# Mutating a minibinder against a CHAT domain-containing protein

The target is a CHAT domain-containing protein from Cyanophyceae.

Target sequence: MAKLENLQSSSRQTKTILFLASSPTDEDKLDLDKEVREIKEGLRRAQKRELFTFQQCEAVRPDDLRRALLDFTPQIVHFSGHGSGKHGLVLENDLEEAQLVSTEALANLFKRFAKRGLECVVLNACYSEIQADEIVKHIDYVVGMNNTIGDDAAIKFAVGFYDELGAGYSYEDAYHGGCDAIALQGIPEEHTPILKKKSN

Starting binder sequence: SFLASFRRLDPDDPADVERGAELLLRNFNPRLRDAPEDSPEFRAQVRAIARLLRTPEGKAFVRRYGGSSRALFALYFEALEQ

Computed backbone of the complex, before any changes:
Amino acid sequence: MAKLENLQSSSRQTKTILFLASSPTDEDKLDLDKEVREIKEGLRRAQKRELFTFQQCEAVRPDDLRRALLDFTPQIVHFSGHGSGKHGLVLENDLEEAQLVSTEALANLFKRFAKRGLECVVLNACYSEIQADEIVKHIDYVVGMNNTIGDDAAIKFAVGFYDELGAGYSYEDAYHGGCDAIALQGIPEEHTPILKKKSN
Amino acid sequence: SFLASFRRLDPDDPADVERGAELLLRNFNPRLRDAPEDSPEFRAQVRAIARLLRTPEGKAFVRRYGGSSRALFALYFEALEQ
């Protein structure tokens, strides 16, 4: 009798947000913890909160990134940490040192997960527009930073983005919500986040 | 904290530029975090970072972003790529 529930209840597929963080310092870890807590609080209060699952990985090494993608097959990947511009995103190695991941390697990895439901990548790191330009060749929506982004602006962007998304709006609306959150704080960085959309 | 100490520095004061370069290096390079002040590698990298911080562009950056770890890492990384 309890097994007569139809496929309609299972058609409410959740979107998995995979939050990836890499930080070499205790203070960076506290900022990343704040970002996670504020995103989670926004999603908890959101009208569409049941549509989202939040997964996080800290101190991410290249193999941790690859394994997390396999384990969770996310629709949204959010990276928060350091960027080095053309040299790539900054992850960690086994010695707790910076491990650069090339733009090409990262884009090729995400390309394989486009077919597995990856829809949106958010790169909350300085000068990450360079990575976004390559990733968006394969992923429908990519946010990157066209310049230096301060920690306060980066956190406000993430909060605004996921508040909007959790309310049931589109990725494009979520991008604008993130920029609005920066601007409403009076932080002159609301134009630093850039949304890239895949061409057909 | 690193950011609190860094924010108190005056980017126009040569002694504070040197202290700022040391703070950035110890904060962002775990291998050199506890290096002796007089070690040759430590001094060489401090000089590279301080060179960038002395530029008008480096001073303006520190004034604007000196409270942001993400931004200071980008500056630190650029200084050591030169």

All structures and outcomes here are computed rather than measured, with binding predicted from a model's assessment of the interface.

## Trial 1: F to H at position 61, S to R at position 69

What do these mutations in binder helices 4 and 5 do to the starting design, our first reference?

The pair is predicted to bind more tightly and becomes the reference. H61 keeps the phenylalanine's contact with target T148. S69 hydrogen-bonded to target D28; R69 forms a salt bridge with it, touches target L30 and hydrogen-bonds to the target's K29 backbone. Positive charge plausibly suits this acidic loop, though neither mutation is tested alone.

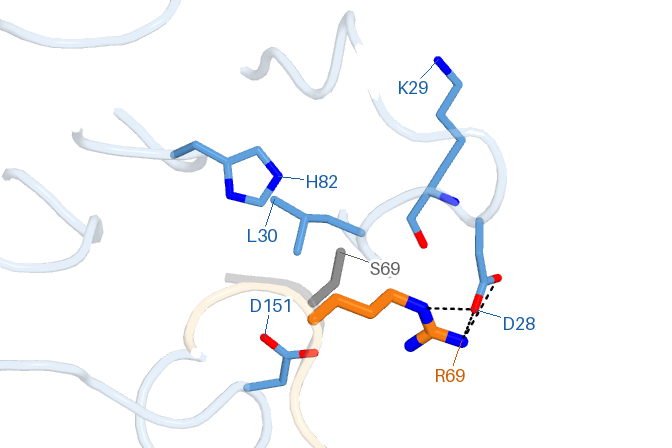
S to R at position 69 near target D28, K29, L30 and D151, with the old side chain gray, the new one orange and target residues blue. The close-ups each come from a single predicted structure, whose polar contacts are dashed; the discussion ignores those that don't recur across predictions.

## Trial 2: F to Y at position 2, Y to R at position 65

How do a hydroxyl in helix 1 and a charge in helix 4 fare?

The variant scores far below the reference, which stays. Binder F2 lay against target D28, and binder Y65 against target T148. The variant cannot be placed reliably on the target, so neither mutation can be singled out.

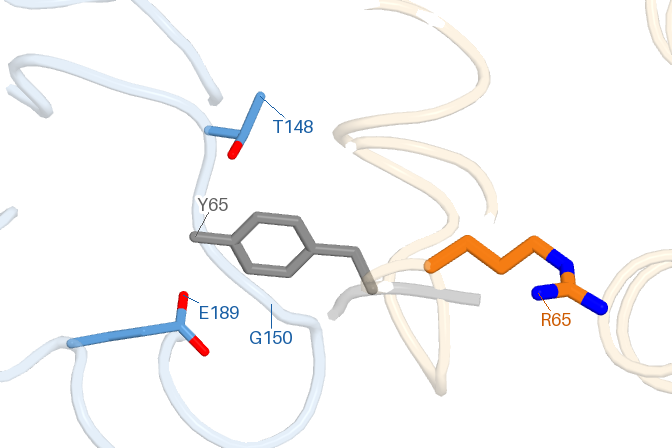
Y to R at position 65, with target T148, G150 and E189.

## Trial 3: R to L at position 70

What happens when this helix 5 side chain turns hydrophobic?

Predicted binding is much weaker, and the mutation is dropped. Binder R70 formed salt bridges with target E35 and D151, and hydrogen bonds with target S80 and the N124 backbone. Leucine's side chain can make none of these, which probably explains why the binder's placement becomes uncertain.

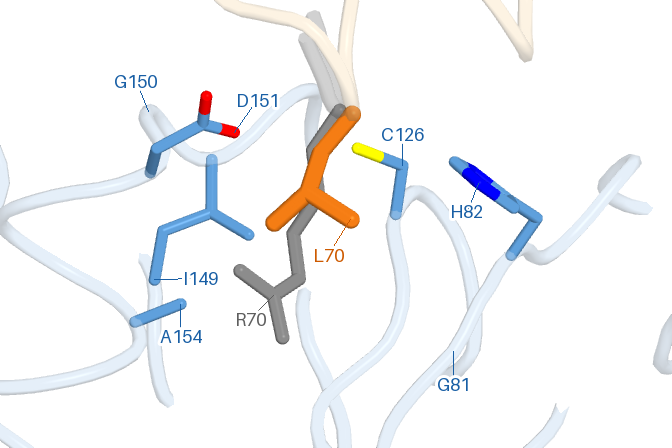
R to L at position 70, with target H82, D151 and A154.

## Trial 4: H to L at position 61, F to I at position 77, E to T at position 81

What follows from changing helix 4, helix 5 and the terminal loop together?

The combination is computed to be strongly unfavorable and is discarded. Binder L61 loses target T148 and only grazes Y127. Binder I77 keeps target S84 but trades H87 for L100, while binder T81 retains the hydrogen bond to H87. The lost rings may matter, but the whole binder shifts, obscuring the cause.

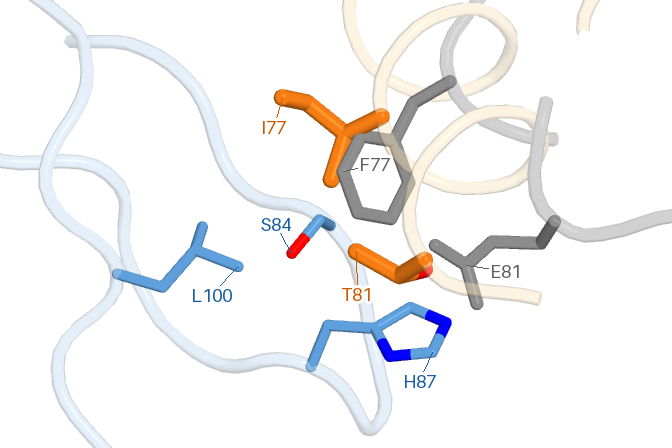
F to I at position 77 and E to T at position 81, with target S84, H87 and L100.

## Trial 5: A to I at position 74

How does a larger hydrophobic side chain fare in helix 5?

This design is predicted to bind better and becomes the reference. Binder I74 meets target C126 and Y127, as alanine did, but probably fills the space beside them more fully. Binder F77 also gains contact with target L100, although binder E81 loses its hydrogen bond to target H87.

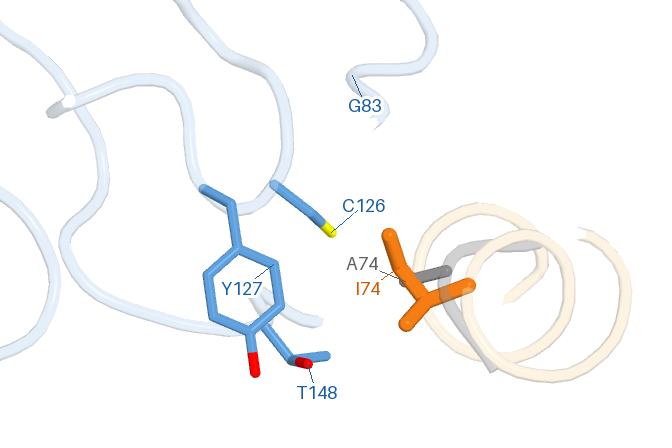
A to I at position 74, with target C126 and Y127.

## Trial 6: N to Q at position 27, R to L at position 33, R to A at position 69

What comes of lengthening a helix 2 amide while replacing two arginines?

The result is predicted to bind far worse, so the reference stands. Binder Q27 hydrogen-bonds to target T25 instead of the E27 and D28 backbone. Binder L33, in a loop, loses the salt bridge to target E27, and binder A69 loses those to target D28 and D151. Removing positive charge from this acidic surface is a likely, though unisolated, cause.

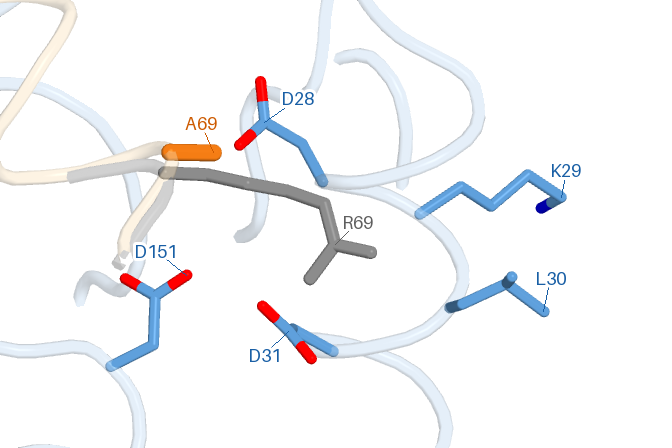
R to A at position 69, with target D28, D31 and D151.

## Trial 7: L to I at position 3

What does moving a side-chain branch in helix 1 do?

Predicted binding is essentially unchanged, and the reference keeps leucine. Either residue only brushes target D28. Binder E81 regains its hydrogen bond to target H87, without evident benefit.

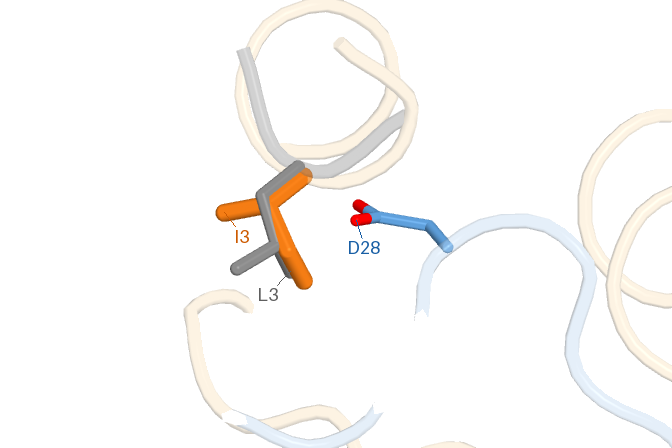
L to I at position 3, with target D28.

## Trial 8: F to Y at position 2, A to R at position 15, V to A at position 46

How does the binder respond to mutations across its first three helices?

The variant scores above the reference and replaces it. Binder F2 rested against target D28, whereas Y2 hydrogen-bonds to target E27 through its own backbone. Positions 15 and 46 make no lasting target contact before or after. Binder Y65 gains contact with target E189, while binder N27 loses its hydrogen bonds to the acidic loop. No single mutation can take the credit.

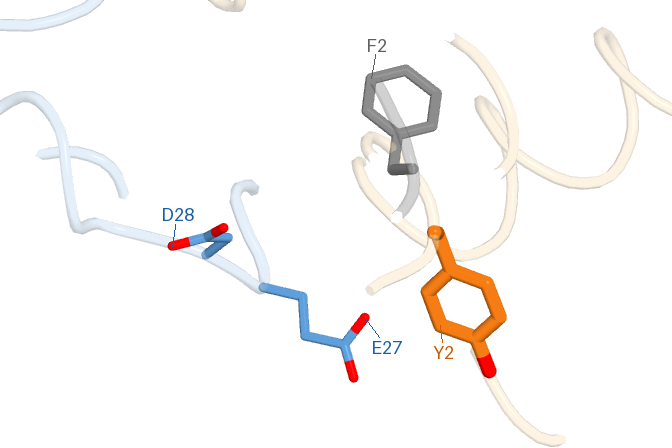
F to Y at position 2, with target E27 and D28.

## Trial 9: Y to F at position 2, Q to L at position 45, G to A at position 66

What happens when helix 1, helix 3 and a loop become more hydrophobic?

The design is predicted to bind more weakly and is set aside. Binder F2 returns to target D28, giving up the bond to E27, and binder Y65 loses target E189. Positions 45 and 66 stay off the target. This fits a preference for tyrosine at position 2 without isolating it.

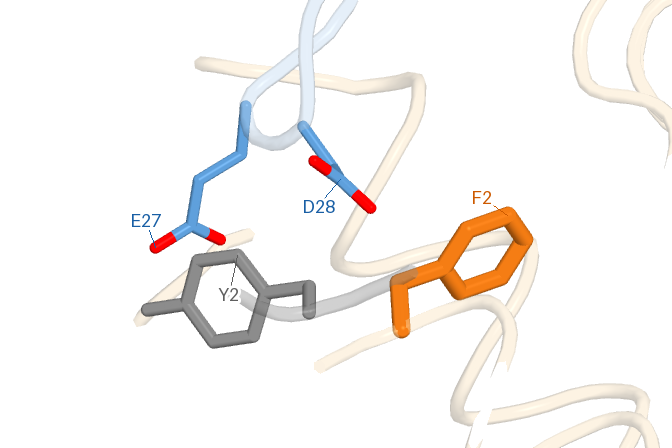
Y to F at position 2, with target E27 and D28.

## Trial 10: L to I at position 3, L to I at position 9, L to M at position 53

What do conservative swaps in helix 1, the following loop and helix 3 do?

Together they are computed to be highly unfavorable, and none is kept. These positions lack persistent target contacts in both designs. Binder Y65 loses target E189 and binder S68 gains a hydrogen bond to target D151, which hardly explains so large a drop.

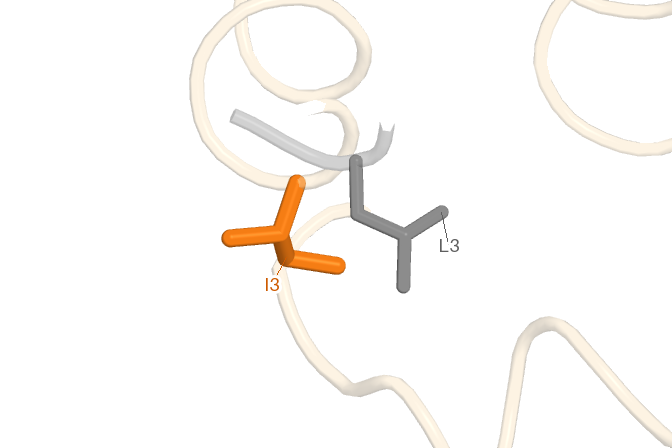
L to I at position 3, with no target residue close enough to draw.

## Trial 11: F to Y at position 28, Y to N at position 65, R to H at position 69

How do these replacements in helices 2, 4 and 5 fare?

Binding is predicted to be much worse, and the reference remains. In it, binder F28 skims target T25 and H82, and Y65 contacts target T148 and E189. Binder R69 now hydrogen-bonds to target S23 and pairs with D31. The variant has no dependable placement; losing the ring at 65 or the charge at 69 could contribute.

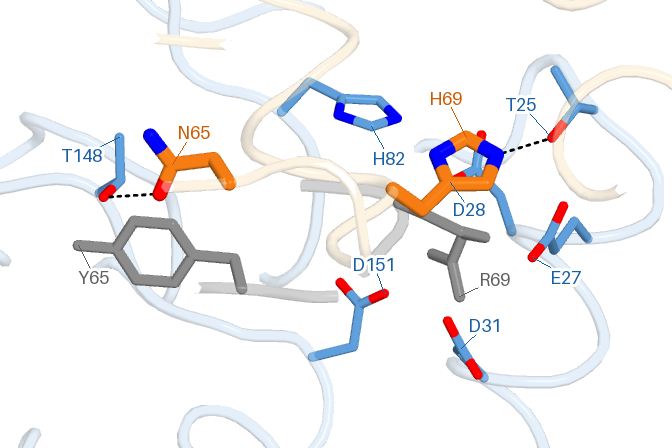
R to H at position 69 and Y to N at position 65, with target D31, T148 and D151.

## Trial 12: A to R at position 71, E to N at position 81

What results from adding an arginine to helix 5 and removing a terminal-loop acid?

This pair scores well below the reference and is rejected. Binder A71 hardly reached the target; R71 hydrogen-bonds to target T148 and forms a salt bridge with E189. However, binder H61 and Y65 lose their packing against T148, and N81 loses target H87. Arginine may displace its neighbors, though its effect is not isolated.

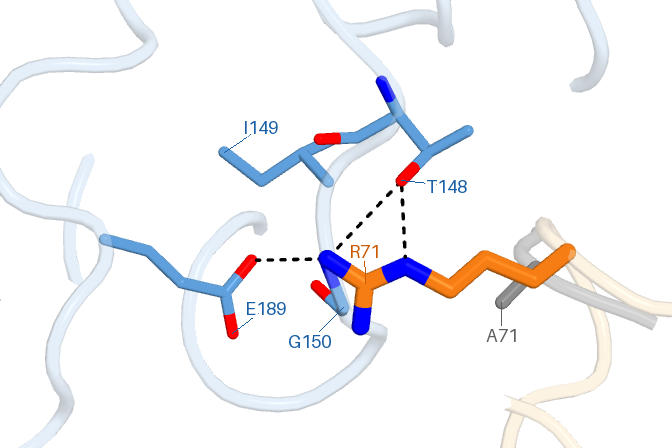
A to R at position 71, with target T148, I149 and E189.

## Trial 13: N to R at position 27, S to Y at position 68

How do larger residues fare in helix 2 and the loop before helix 5?

The variant is predicted to bind far more weakly, leaving the reference in place. Binder N27 lightly touched target T25 and E27, while S68 nestled against target G150 and hydrogen-bonded to the D151 backbone. Tyrosine may be too bulky there, but the modelled complex is too uncertain to tell.

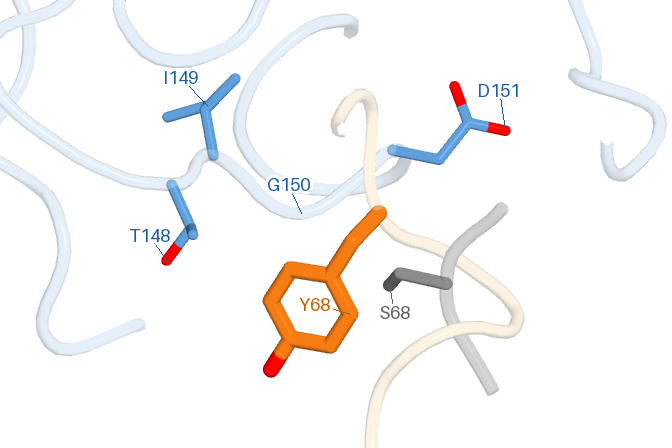
S to Y at position 68, with target G150 and D151.

## Trial 14: L to I at position 9, Q to L at position 45

What happens when these loop and helix 3 mutations are paired?

The pairing is computed to be very unfavorable and is not adopted. Neither position holds a target contact before or after, and binder R70 merely adds packing against target D151. The contacts do not explain the loss; an effect on the binder's own fold is possible.

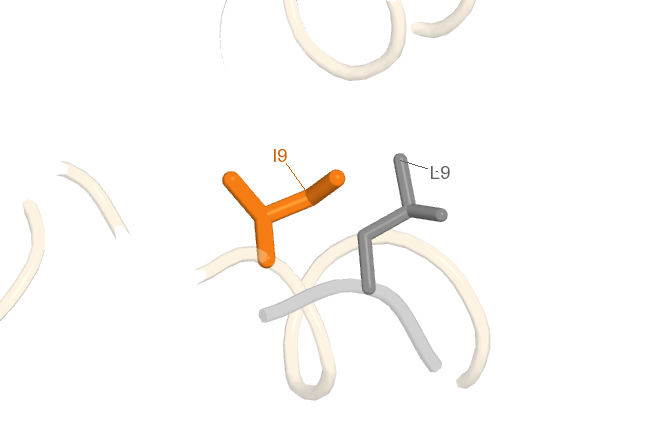
L to I at position 9, with no target residue close enough to draw.

## Trial 15: F to Y at position 73, I to A at position 74

What follows from enlarging one helix 5 residue and shrinking the next?

The design scores far below the reference, which is retained. Binder Y73 keeps the contacts with target H82 and V90, but binder A74 touches only target C126, losing Y127. Trial 5 suggests that the smaller residue accounts for some of the drop; the new hydroxyl may also contribute.

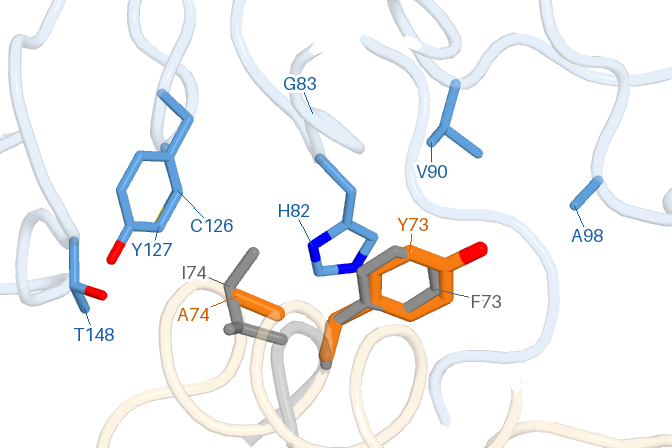
F to Y at position 73 and I to A at position 74, with target H82, V90, C126 and Y127.

## Trial 16: L to I at position 3

How does this helix 1 mutation fare alone on the current reference?

Here it is predicted to bind worse, so leucine stays. Neither residue maintains a target contact, leaving the decline unexplained. The same mutation was neutral in trial 7, so its effect appears to depend on the surrounding sequence.

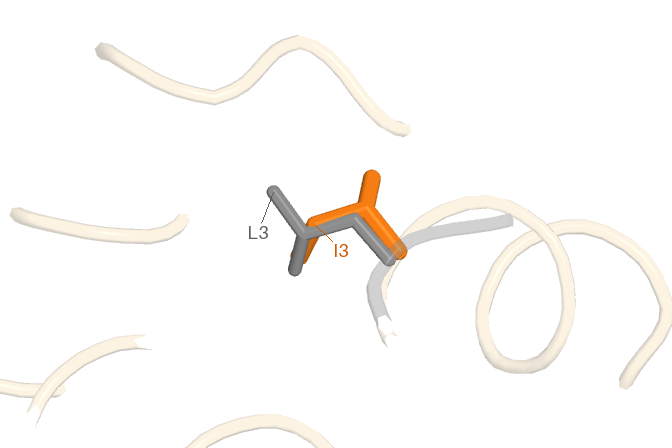
L to I at position 3, with no target residue close enough to draw.

## The final design

The best design combines trials 1, 5 and 8, carrying Y2, R15, A46, H61, R69 and I74. It is predicted to bind far better than the start, with a confidently modelled interface.

Final binder sequence: SYLASFRRLDPDDPRDVERGAELLLRNFNPRLRDAPEDSPEFRAQARAIARLLRTPEGKAHVRRYGGSRRALFILYFEALEQ

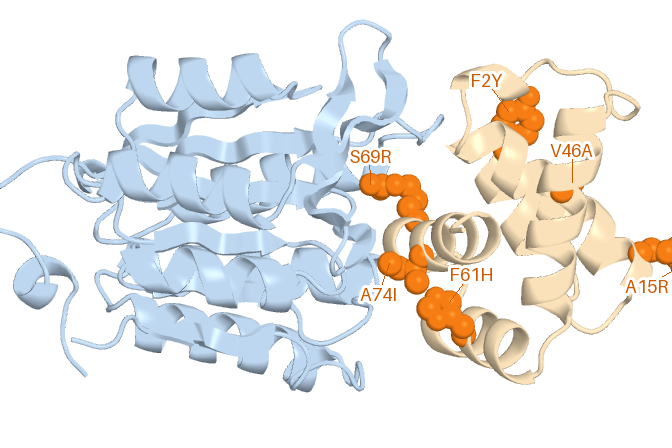
The final complex, with the target pale blue, the binder pale orange and side chains that differ from the start as orange spheres.

## What this target wants

The predictions favor an interface built on binder helix 5. The clearest single-mutation evidence supports arginine at 70, pairing with target E35 and D151, and isoleucine over alanine at 74, against target C126 and Y127.

Combined mutations give weaker support to arginines at 69 and 33 near the target's acidic loop, tyrosine at 2, and small residues at 68 and 71. They also favor keeping binder H61 and Y65 against target T148, F73 against target H82 and V90, and F77 and E81 against target H87.

The predictions argue against stripping those arginines, shrinking the packing side chains, or gaining a salt bridge at the cost of existing contacts. Even conservative mutations away from the target can weaken predicted binding.